Scientist: The target is a DUF3108 domain-containing protein from Deinococcus: MYAAPEAFTLTLTLGGRYAGEQSWAIHPERSAVVARVQTDFGGVLPEIRRVQTSRLHPRQHTSLGYAEGDGRGRASFEVNFDRRAGTVTLRQGRDEASAPLTTDYQDPVSLLLWLRAQVAQATPEDGGDPATPERTHAQLTGGRVLIQRLPDQEIAGVPCSGFYLRPGSAYVFVEQAAPWRLMRLIQPTDFGPVEANVSAAPGRRTAPAGAPERRRRRA

The starting minibinder is: MKIKYSKTELKLSLRLYASYLGGKSSPESLKSEEGKKIIEEFLEESENEENKEELKEILKERR

Folding the sequences together gives this model.
Amino acid sequence: MYAAPEAFTLTLTLGGRYAGEQSWAIHPERSAVVARVQTDFGGVLPEIRRVQTSRLHPRQHTSLGYAEGDGRGRASFEVNFDRRAGTVTLRQGRDEASAPLTTDYQDPVSLLLWLRAQVAQATPEDGGDPATPERTHAQLTGGRVLIQRLPDQEIAGVPCSGFYLRPGSAYVFVEQAAPWRLMRLIQPTDFGPVEANVSAAPGRRTAPAGAPERRRRRA
Amino acid sequence: MKIKYSKTELKLSLRLYASYLGGKSSPESLKSEEGKKIIEEFLEESENEENKEELKEILKERR
């Protein structure tokens, strides 16, 4: 997974109404997989930008570091999981903290990409049972995220594996075949639960708001 | 075995958990009802009893 650059966009809704867009960019580096997630709330929500970045171990997909901010200047929050020094360092503005690195950790972005890779490894083509356990855990600083497998479901005709995450009450749906897209994410926000769905074909992004161009889909 | 974080470390760790709250990424997000639920769920799942007590104290300082 993540051996070549990829980029994709999800469309955000709140209660079925347009609420913005989320753009993912993922690329390999020599010693890491690097991901950038830009969330642009809008539509029925205030226009707010959130930028999250993660560096993942290239094979294990555990977090090496995470940052978030508004995309302007230095990130307002950073964490570094330094395996070589054996330390976790956190920064919020000018406040800094450190602790021993006692285990492998996830961040909010690496967790999603790790789940996606778990689905890819659980390919039923070998005739075995699904490898994804009914319940598992991922580590964050100071605690765990419980990951509960949900019944499989189709999203836009595509078979998906579903997961419920605690704490946070998030839902993640991953396509069960290559390219294992993040088909749907549901996350709580200050505005309520926001649903992100894989975006329609690129040509629709340039169309004016209003009636869709059905003739292009038939051609 | 267990790690005891300072109050500053716990506040920063809570900030990371609030990242699942997809709104603003700030300490103010932790003060919302959704942020409070995230912290309470985290307290239920935490294996570190000393950190649980520090987290409870941090929640009491919230308005």
């Amino acid at each position: 997974m993540y051996a070549a650059p990829e980029a994709f966009t999800l469309t955000l809704t709140l209660g079925g109404r347009y609420a913005g867009e989320q753009s993912w960019a993922i690329h390999p580096e020599r010693s890491a997989v690097v991901a950038r997630v830009q969330t642009d709330f809008g539509g029925v929500l205030p226009e707010i930008r959130r930028v999250q970045t993660s560096r993942l171990h290239p094979r294990q997909h555990t977090s090496l570091g995470y940052a978030e901010g508004d995309g302007r200047g230095r990130a307002s929050f950073e964490v570094n999981f330094d395996r070589r020094a054996g330390t976790v360092t956190l920064r919020q503005g000018r406040d800094e903290a450190s602790a021993p690195l006692t285990t492998d950790y996830q961040d909010p972005v690496s967790l999603l990409l790790w789940l996606r890779a778990q689905v890819a490894q659980a390919t039923p083509e070998d005739g075995g049972d699904p490898a994804t356990p009914e319940r598992t855990h991922a580590q964050l600083t100071g605690g765990r995220v419980l990951i509960q497998r949900l019944p499989d479901q189709e999203i836009a005709g595509v078979p998906c594996s579903g997961f419920y995450l605690r704490p946070g009450s998030a839902y993640v749906f991953v396509e069960q075949a290559a390219p294992w897209r993040l088909m749907r994410l549901i996350q709580p926000t200050d505005f309520g639960p926001v649903e992100a769905n894989v975006s329609a074909a690129p040509g629709r992004r340039t169309a004016p708001a209003g009636a869709p161009e059905r003739r292009r889909r038939r051609a | 075995m267990k790690i005891k974080y300072s109050k500053t470390e716990l506040k920063l760790s809570l900030r990371l958990y609030a990242s699942y709250l997809g709104g603003k990424s700030s300490p103010e997000s932790l003060k919302s009802e959704e942020g409070k639920k995230i912290i309470e769920e985290f307290l239920e799942e935490s294996e570190n009893e000393e950190n649980k007590e520090e987290l409870k104290e941090i929640l009491k300082e919230r308005r």

Colleague: All structures and binding effects here are predicted by a model, not measured in a laboratory.

Scientist: The first round edits the binder from T to I at position 8, L to Q at 12, R to F at 15 and K to S at 24. L12 touches target L90 and Q92, and R15 forms a salt bridge with target E68. What happens?

Colleague: The variant underperforms the start in silico and cannot be placed reliably. Losing a hydrophobic contact and a charge pair may explain it, though no edit is isolated.

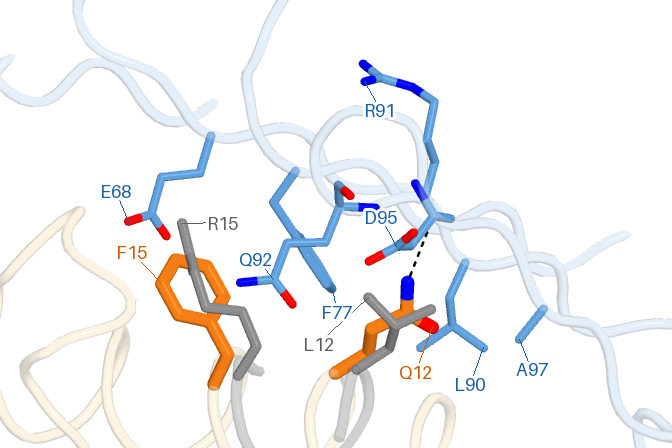
L to Q at position 12 and R to F at 15, with old side chains gray, new ones orange, and target residues including E68, F77 and L90 blue. Each close-up shows one of several predicted models, with close polar atoms joined by dashes; the text follows the consensus of the predictions, so the two can differ.

Scientist: What about Y to M at position 17 and E to Q at 45? Y17 hydrogen-bonds to the backbone of target T141 and G143, while E45 pairs with target R166.

Colleague: This is predicted to bind better and becomes the working design. M17 meets target Q139, and Q45 hydrogen-bonds to the backbone of target R144. Flexible methionine may fit more easily than a rigid ring, but either edit could be responsible.

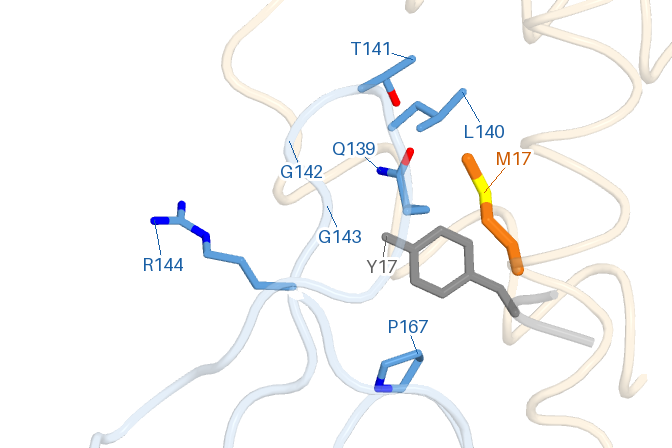
Y to M at position 17, with target Q139, T141 and G143.

Scientist: Take E to Y at position 9, L to W at 16, E to L at 41 and L to H at 55. In order, the old residues touch target A97, F77, P167 and T141.

Colleague: That set is far inferior by the score, with no dependable binding geometry. Tryptophan may be too bulky for the leucine's space.

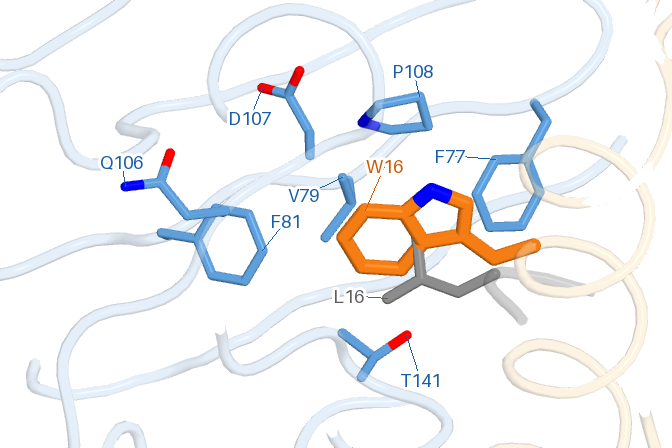
L to W at position 16, with target F77, V79 and P108.

Scientist: And Y to F at position 5, Y to M at 20, P to W at 27 and S to G at 46? Y5, Y20 and S46 hydrogen-bond to the target backbone at L140, Q106 and T141, respectively.

Colleague: Together they are predicted to be harmful. Those bonds vanish, F5 only grazes target A99, and M20 rests against target P108. Which loss matters, if any, is unclear.

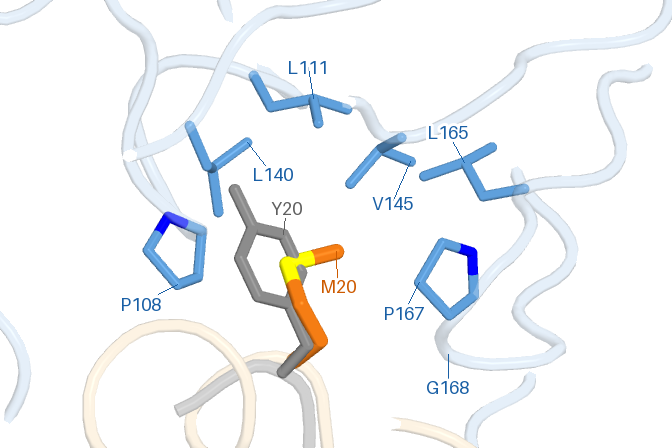
Y to M at position 20, with target P108, L111 and V145.

Scientist: Suppose the only edit is Y to A at position 20, in the first helix. Besides that backbone bond, Y20 contacts target D107, P108, A138 and V145.

Colleague: Alanine outperforms the working design in silico and is kept. It touches just target P108, and the binder shifts, bringing its T8 against target A97 and its L12 against target F77. Removing the ring probably lets the helix settle more comfortably, outweighing the lost contacts.

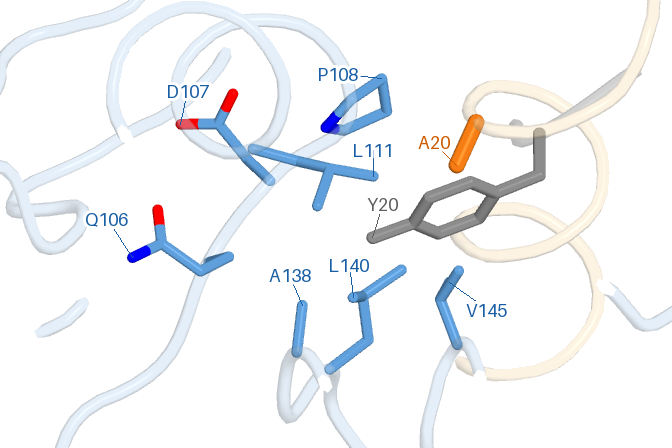
Y to A at position 20, with target Q106, P108 and V145.

Scientist: How about L to Y at position 12 and E to D at 41? L12 lies against target F77, L90, Q92 and E96, and E41 pairs with target R166.

Colleague: The result is expected to be a much weaker binder, and its placement is uncertain. Tyrosine might crowd the site, or the shorter aspartate might fall short of the arginine.

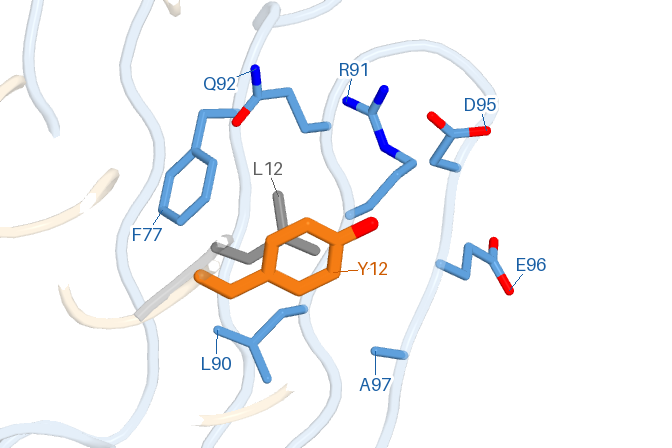
L to Y at position 12, with target F77, L90 and Q92.

Scientist: Around the first helix's end come L to V at position 21, G to L at 22 and K to G at 24. L21 touches target P167, G22 skims target P188, and K24 forms a salt bridge with target D190.

Colleague: The combination is superior by the score and carries forward. The salt bridge goes, but V21 contacts target V145 as well as P167, and L22 leans on target P188. Added nonpolar contact plausibly more than compensates.

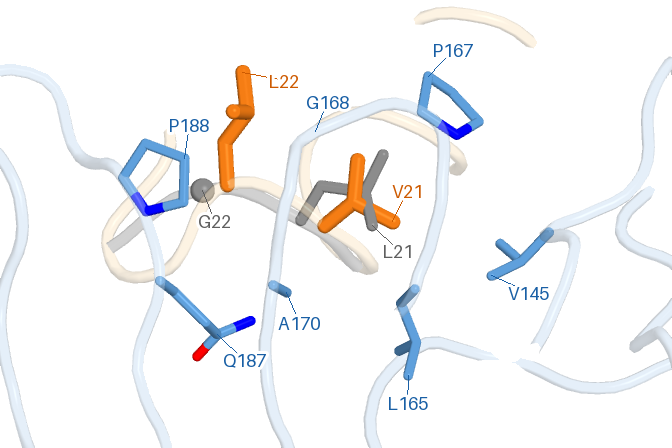
L to V at position 21 and G to L at 22, with target V145, P167 and P188.

Scientist: What does L to A at position 16 do alone? The leucine sits among target Y66, F77, V79, P108 and L140.

Colleague: It is predicted to be very harmful, and no reliable complex emerges. Alanine's methyl group probably leaves this hydrophobic pocket unfilled, suggesting that the leucine is an anchor.

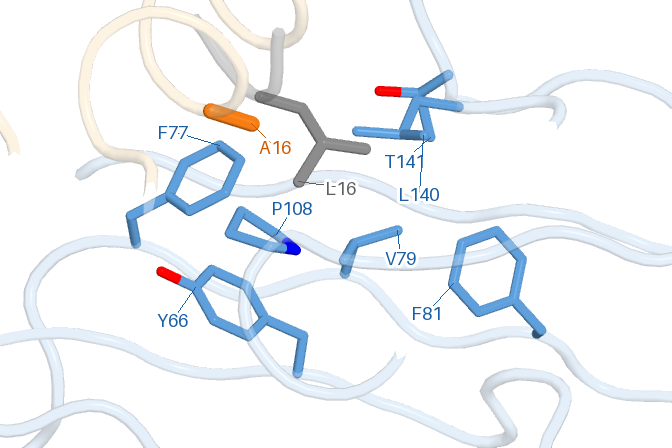
L to A at position 16, with target Y66, F77 and V79.

Scientist: Consider I to V at position 3, T to K at 8, E to Q at 9 and E to K at 33. I3 touches target T102, T8 and E9 meet target A97, and E33 has no lasting contact.

Colleague: These are predicted to be helpful and join the working design. V3 meets target P100, K8 lies along target D95 to A97, and Q9 hydrogen-bonds to the backbone of target S98. K33 remains without a partner. More positive charge may suit the target strand bearing acidic D95 and E96.

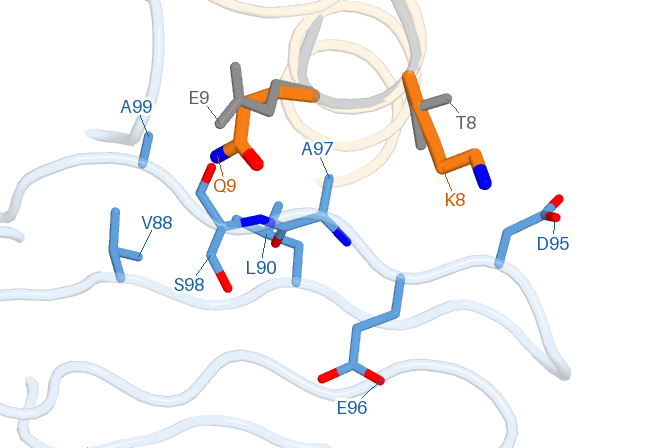
E to Q at position 9 and T to K at 8, with target D95 through A99.

Scientist: Next are S to H at position 13, S to E at 25 and F to Y at 42. S13 hydrogen-bonds to target T141, S25 lacks a steady partner, and F42 covers target G142 and G143.

Colleague: This variant underperforms badly in silico. H13 keeps the bond and Y42 adds one to the backbone of target G142, while binder M1, V3 and Y5 lose contacts. The edited sites themselves offer no clear explanation.

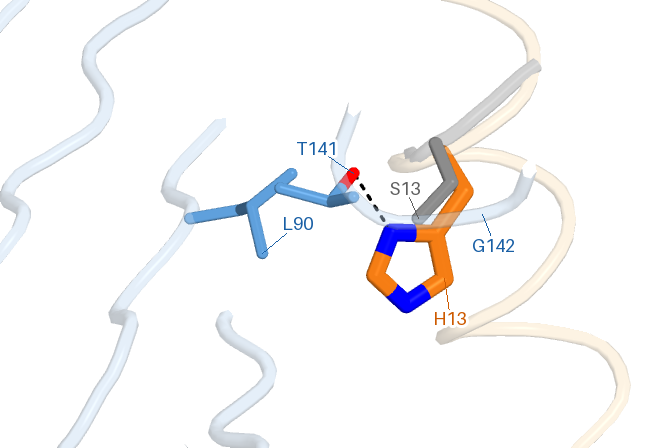
S to H at position 13, with target L90, T141 and G142.

Scientist: What of Y to T at position 5, L to N at 12, L to M at 16 and E to A at 34? Y5 touches target A99, both leucines touch target L90, and E34 meets target P188.

Colleague: Predicted binding is far worse, without a trustworthy arrangement to inspect. Polar asparagine may suit the leucine's patch poorly, though the other edits could contribute.

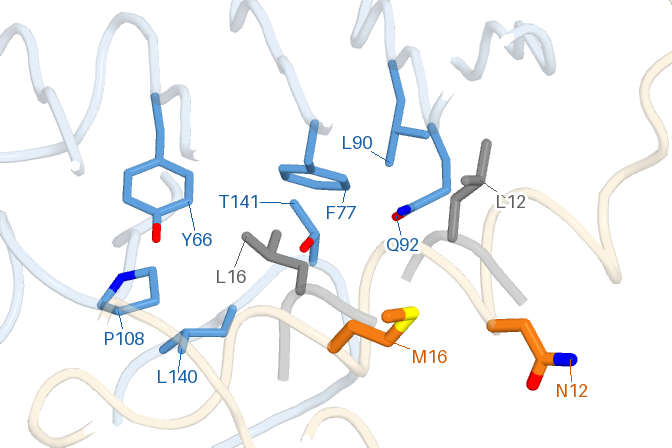
L to M at position 16 and L to N at 12, with target F77, L90 and P108.

Scientist: And just I to F at position 38? This second-helix residue rests on target P167.

Colleague: That is expected to give a much weaker binder. F38 still touches the proline, but the binder shifts, and its V3, Y5 and K8 lose contacts. The larger ring seems to fit only at a cost elsewhere.

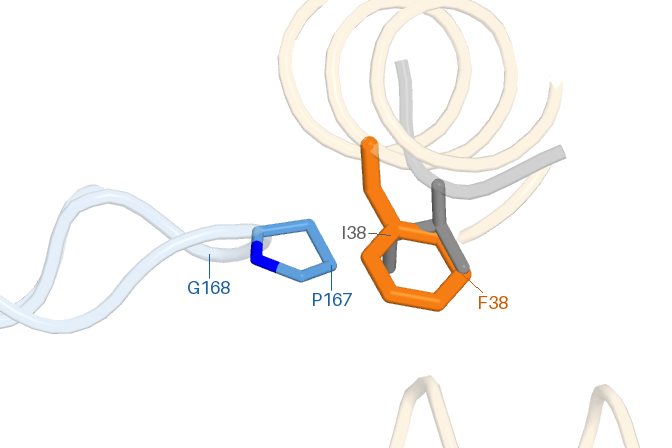
I to F at position 38, with target P167 and G168.

Scientist: This round has L to F at position 16, L to Q at 22, S to D at 25 and F to V at 42. L16 fills its pocket, L22 touches target P188, and F42 covers the target's glycine pair.

Colleague: By the score, it is far inferior. The binder moves, F16 reaches target F81, Q22 hydrogen-bonds to target Q187, and V42 meets target T141 and P167. D25 lands near target E68, so repulsion between acids may add to disturbed packing.

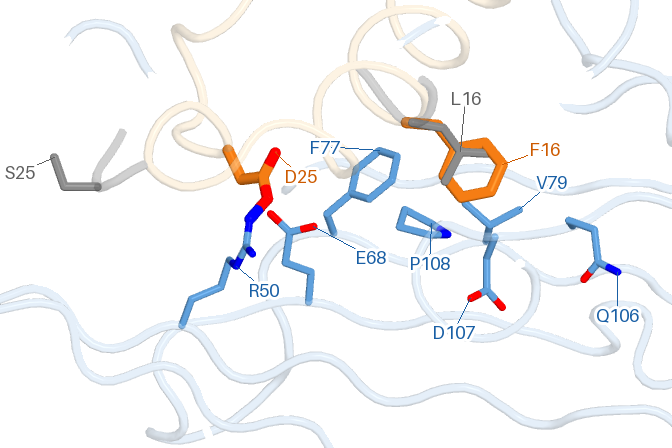
L to F at position 16 and S to D at 25, with target R50, E68 and F77.

Scientist: What if S to H at position 13 comes with E to A at 34? The old residues contact target T141 and P188, respectively.

Colleague: The pair is predicted to bind much worse. H13 retains its hydrogen bond, and A34's backbone bonds to target D190. Histidine now features in two large setbacks, hinting that it is too big here, but neither isolates it.

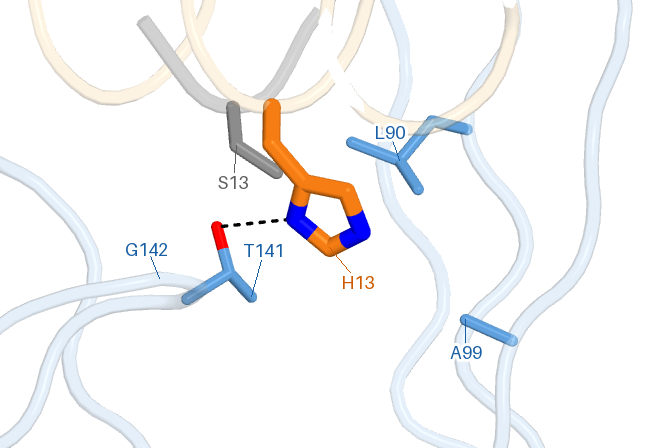
S to H at position 13, with target A99, T141 and G142.

Scientist: Then F to Y at position 42, E to V at 54 and R to A at 62? Only F42 steadily touches the target, at G142 and G143.

Colleague: In silico, this underperforms by a wide margin. Y42 again bonds to the backbone of target G142, while binder M1 and Y5 lose that glycine. The hydroxyl may displace them, although the third-helix edits, still out of contact, could affect the fold.

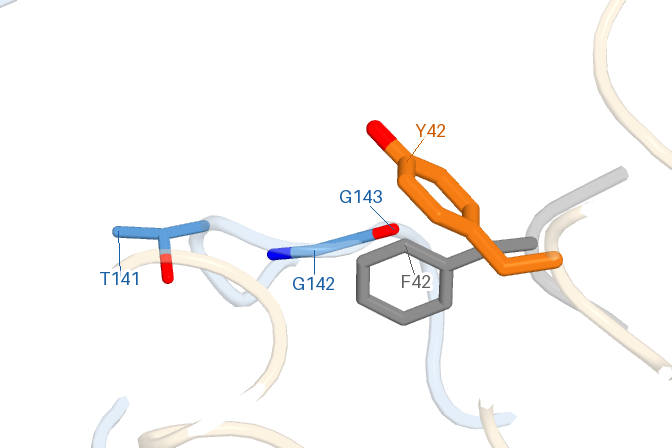
F to Y at position 42, with target T141, G142 and G143.

Scientist: How do Y to K at position 5, R to K at 15, L to T at 22 and E to R at 41 fare? In order, the originals contact target A99, E68, P188 and P167.

Colleague: They are predicted to be strongly harmful, leaving the binding mode unresolved. Lysine keeps arginine's charge but may not reproduce its reach, and the others may sacrifice packing.

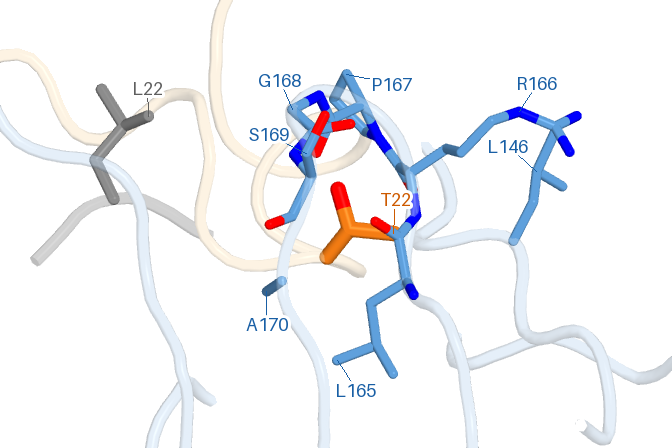
L to T at position 22, overlaid on the earlier design's pose, with target R166, P167 and G168.

Scientist: Take S to Q at position 6, M to Y at 17 and K to T at 37. S6 and K37 only brush the target, whereas M17 contacts target L140, G143, R144, V145 and P167.

Colleague: A far weaker binder is expected, with no convincing placement. That fits the earlier hint that methionine suits this site better than tyrosine, though other edits accompany both comparisons.

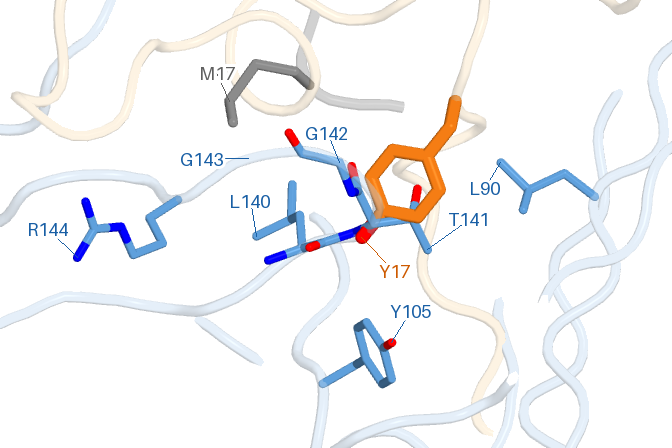
M to Y at position 17, overlaid on the earlier design's pose, with target L140, G143 and R144.

Scientist: And Q to N at position 9, L to M at 12, S to M at 25 and E to R at 41? Q9 bonds to target S98, L12 touches target L90, S25 is free, and E41 meets target P167.

Colleague: This is predicted to bind worse. N9 keeps the bond, M12 spreads further, and M25 reaches target F41, L45, I48 and F191. However, binder R41 approaches target R166, and that repulsion may outweigh the added contact.

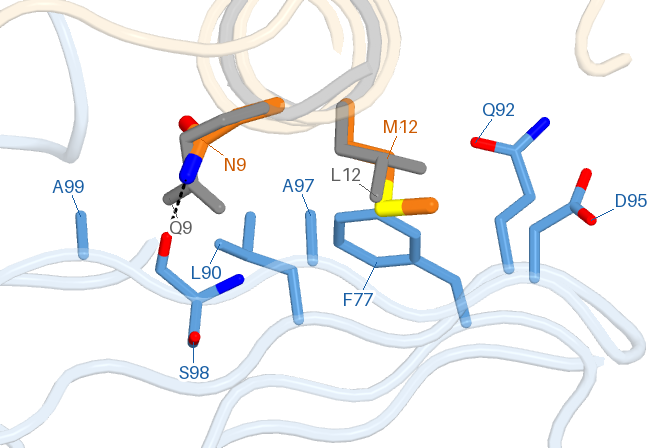
L to M at position 12 and Q to N at 9, with target F77, L90 and S98.

Scientist: Which design comes out best overall?

Colleague: The working design from round nine, which is predicted to bind far better than the start: MKVKYSKKQLKLSLRLMASAVLGGSSPESLKSKEGKKIIEEFLEQSENEENKEELKEILKERR

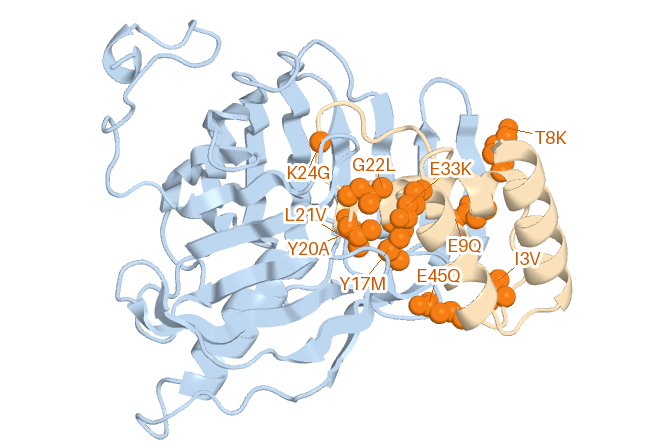
The whole final complex, with the target pale blue, the binder pale orange and side chains that differ from the start as orange spheres.

Scientist: So what does this target want from a binder?

Colleague: The predictions favor a first helix with leucine at 16, filling the pocket around target F77, and small alanine at 20, against target P108. Single edits support both, along with isoleucine over phenylalanine at 38.

With less certainty, grouped edits favor the binder's nonpolar L12, M17, V21, L22 and F42 for packing, and its small S13 beside target T141. They also favor R15 pairing with target E68, and K8 and Q9 lining the target strand from D95 to A99.

The predictions argue against shrinking position 16, and probably against rings at 12, 13, 16 or 17, tyrosine at 42, acids at 25 near target E68, and arginine at 41 near target R166. They favor side chains sized and charged for their sites over those that merely add contacts.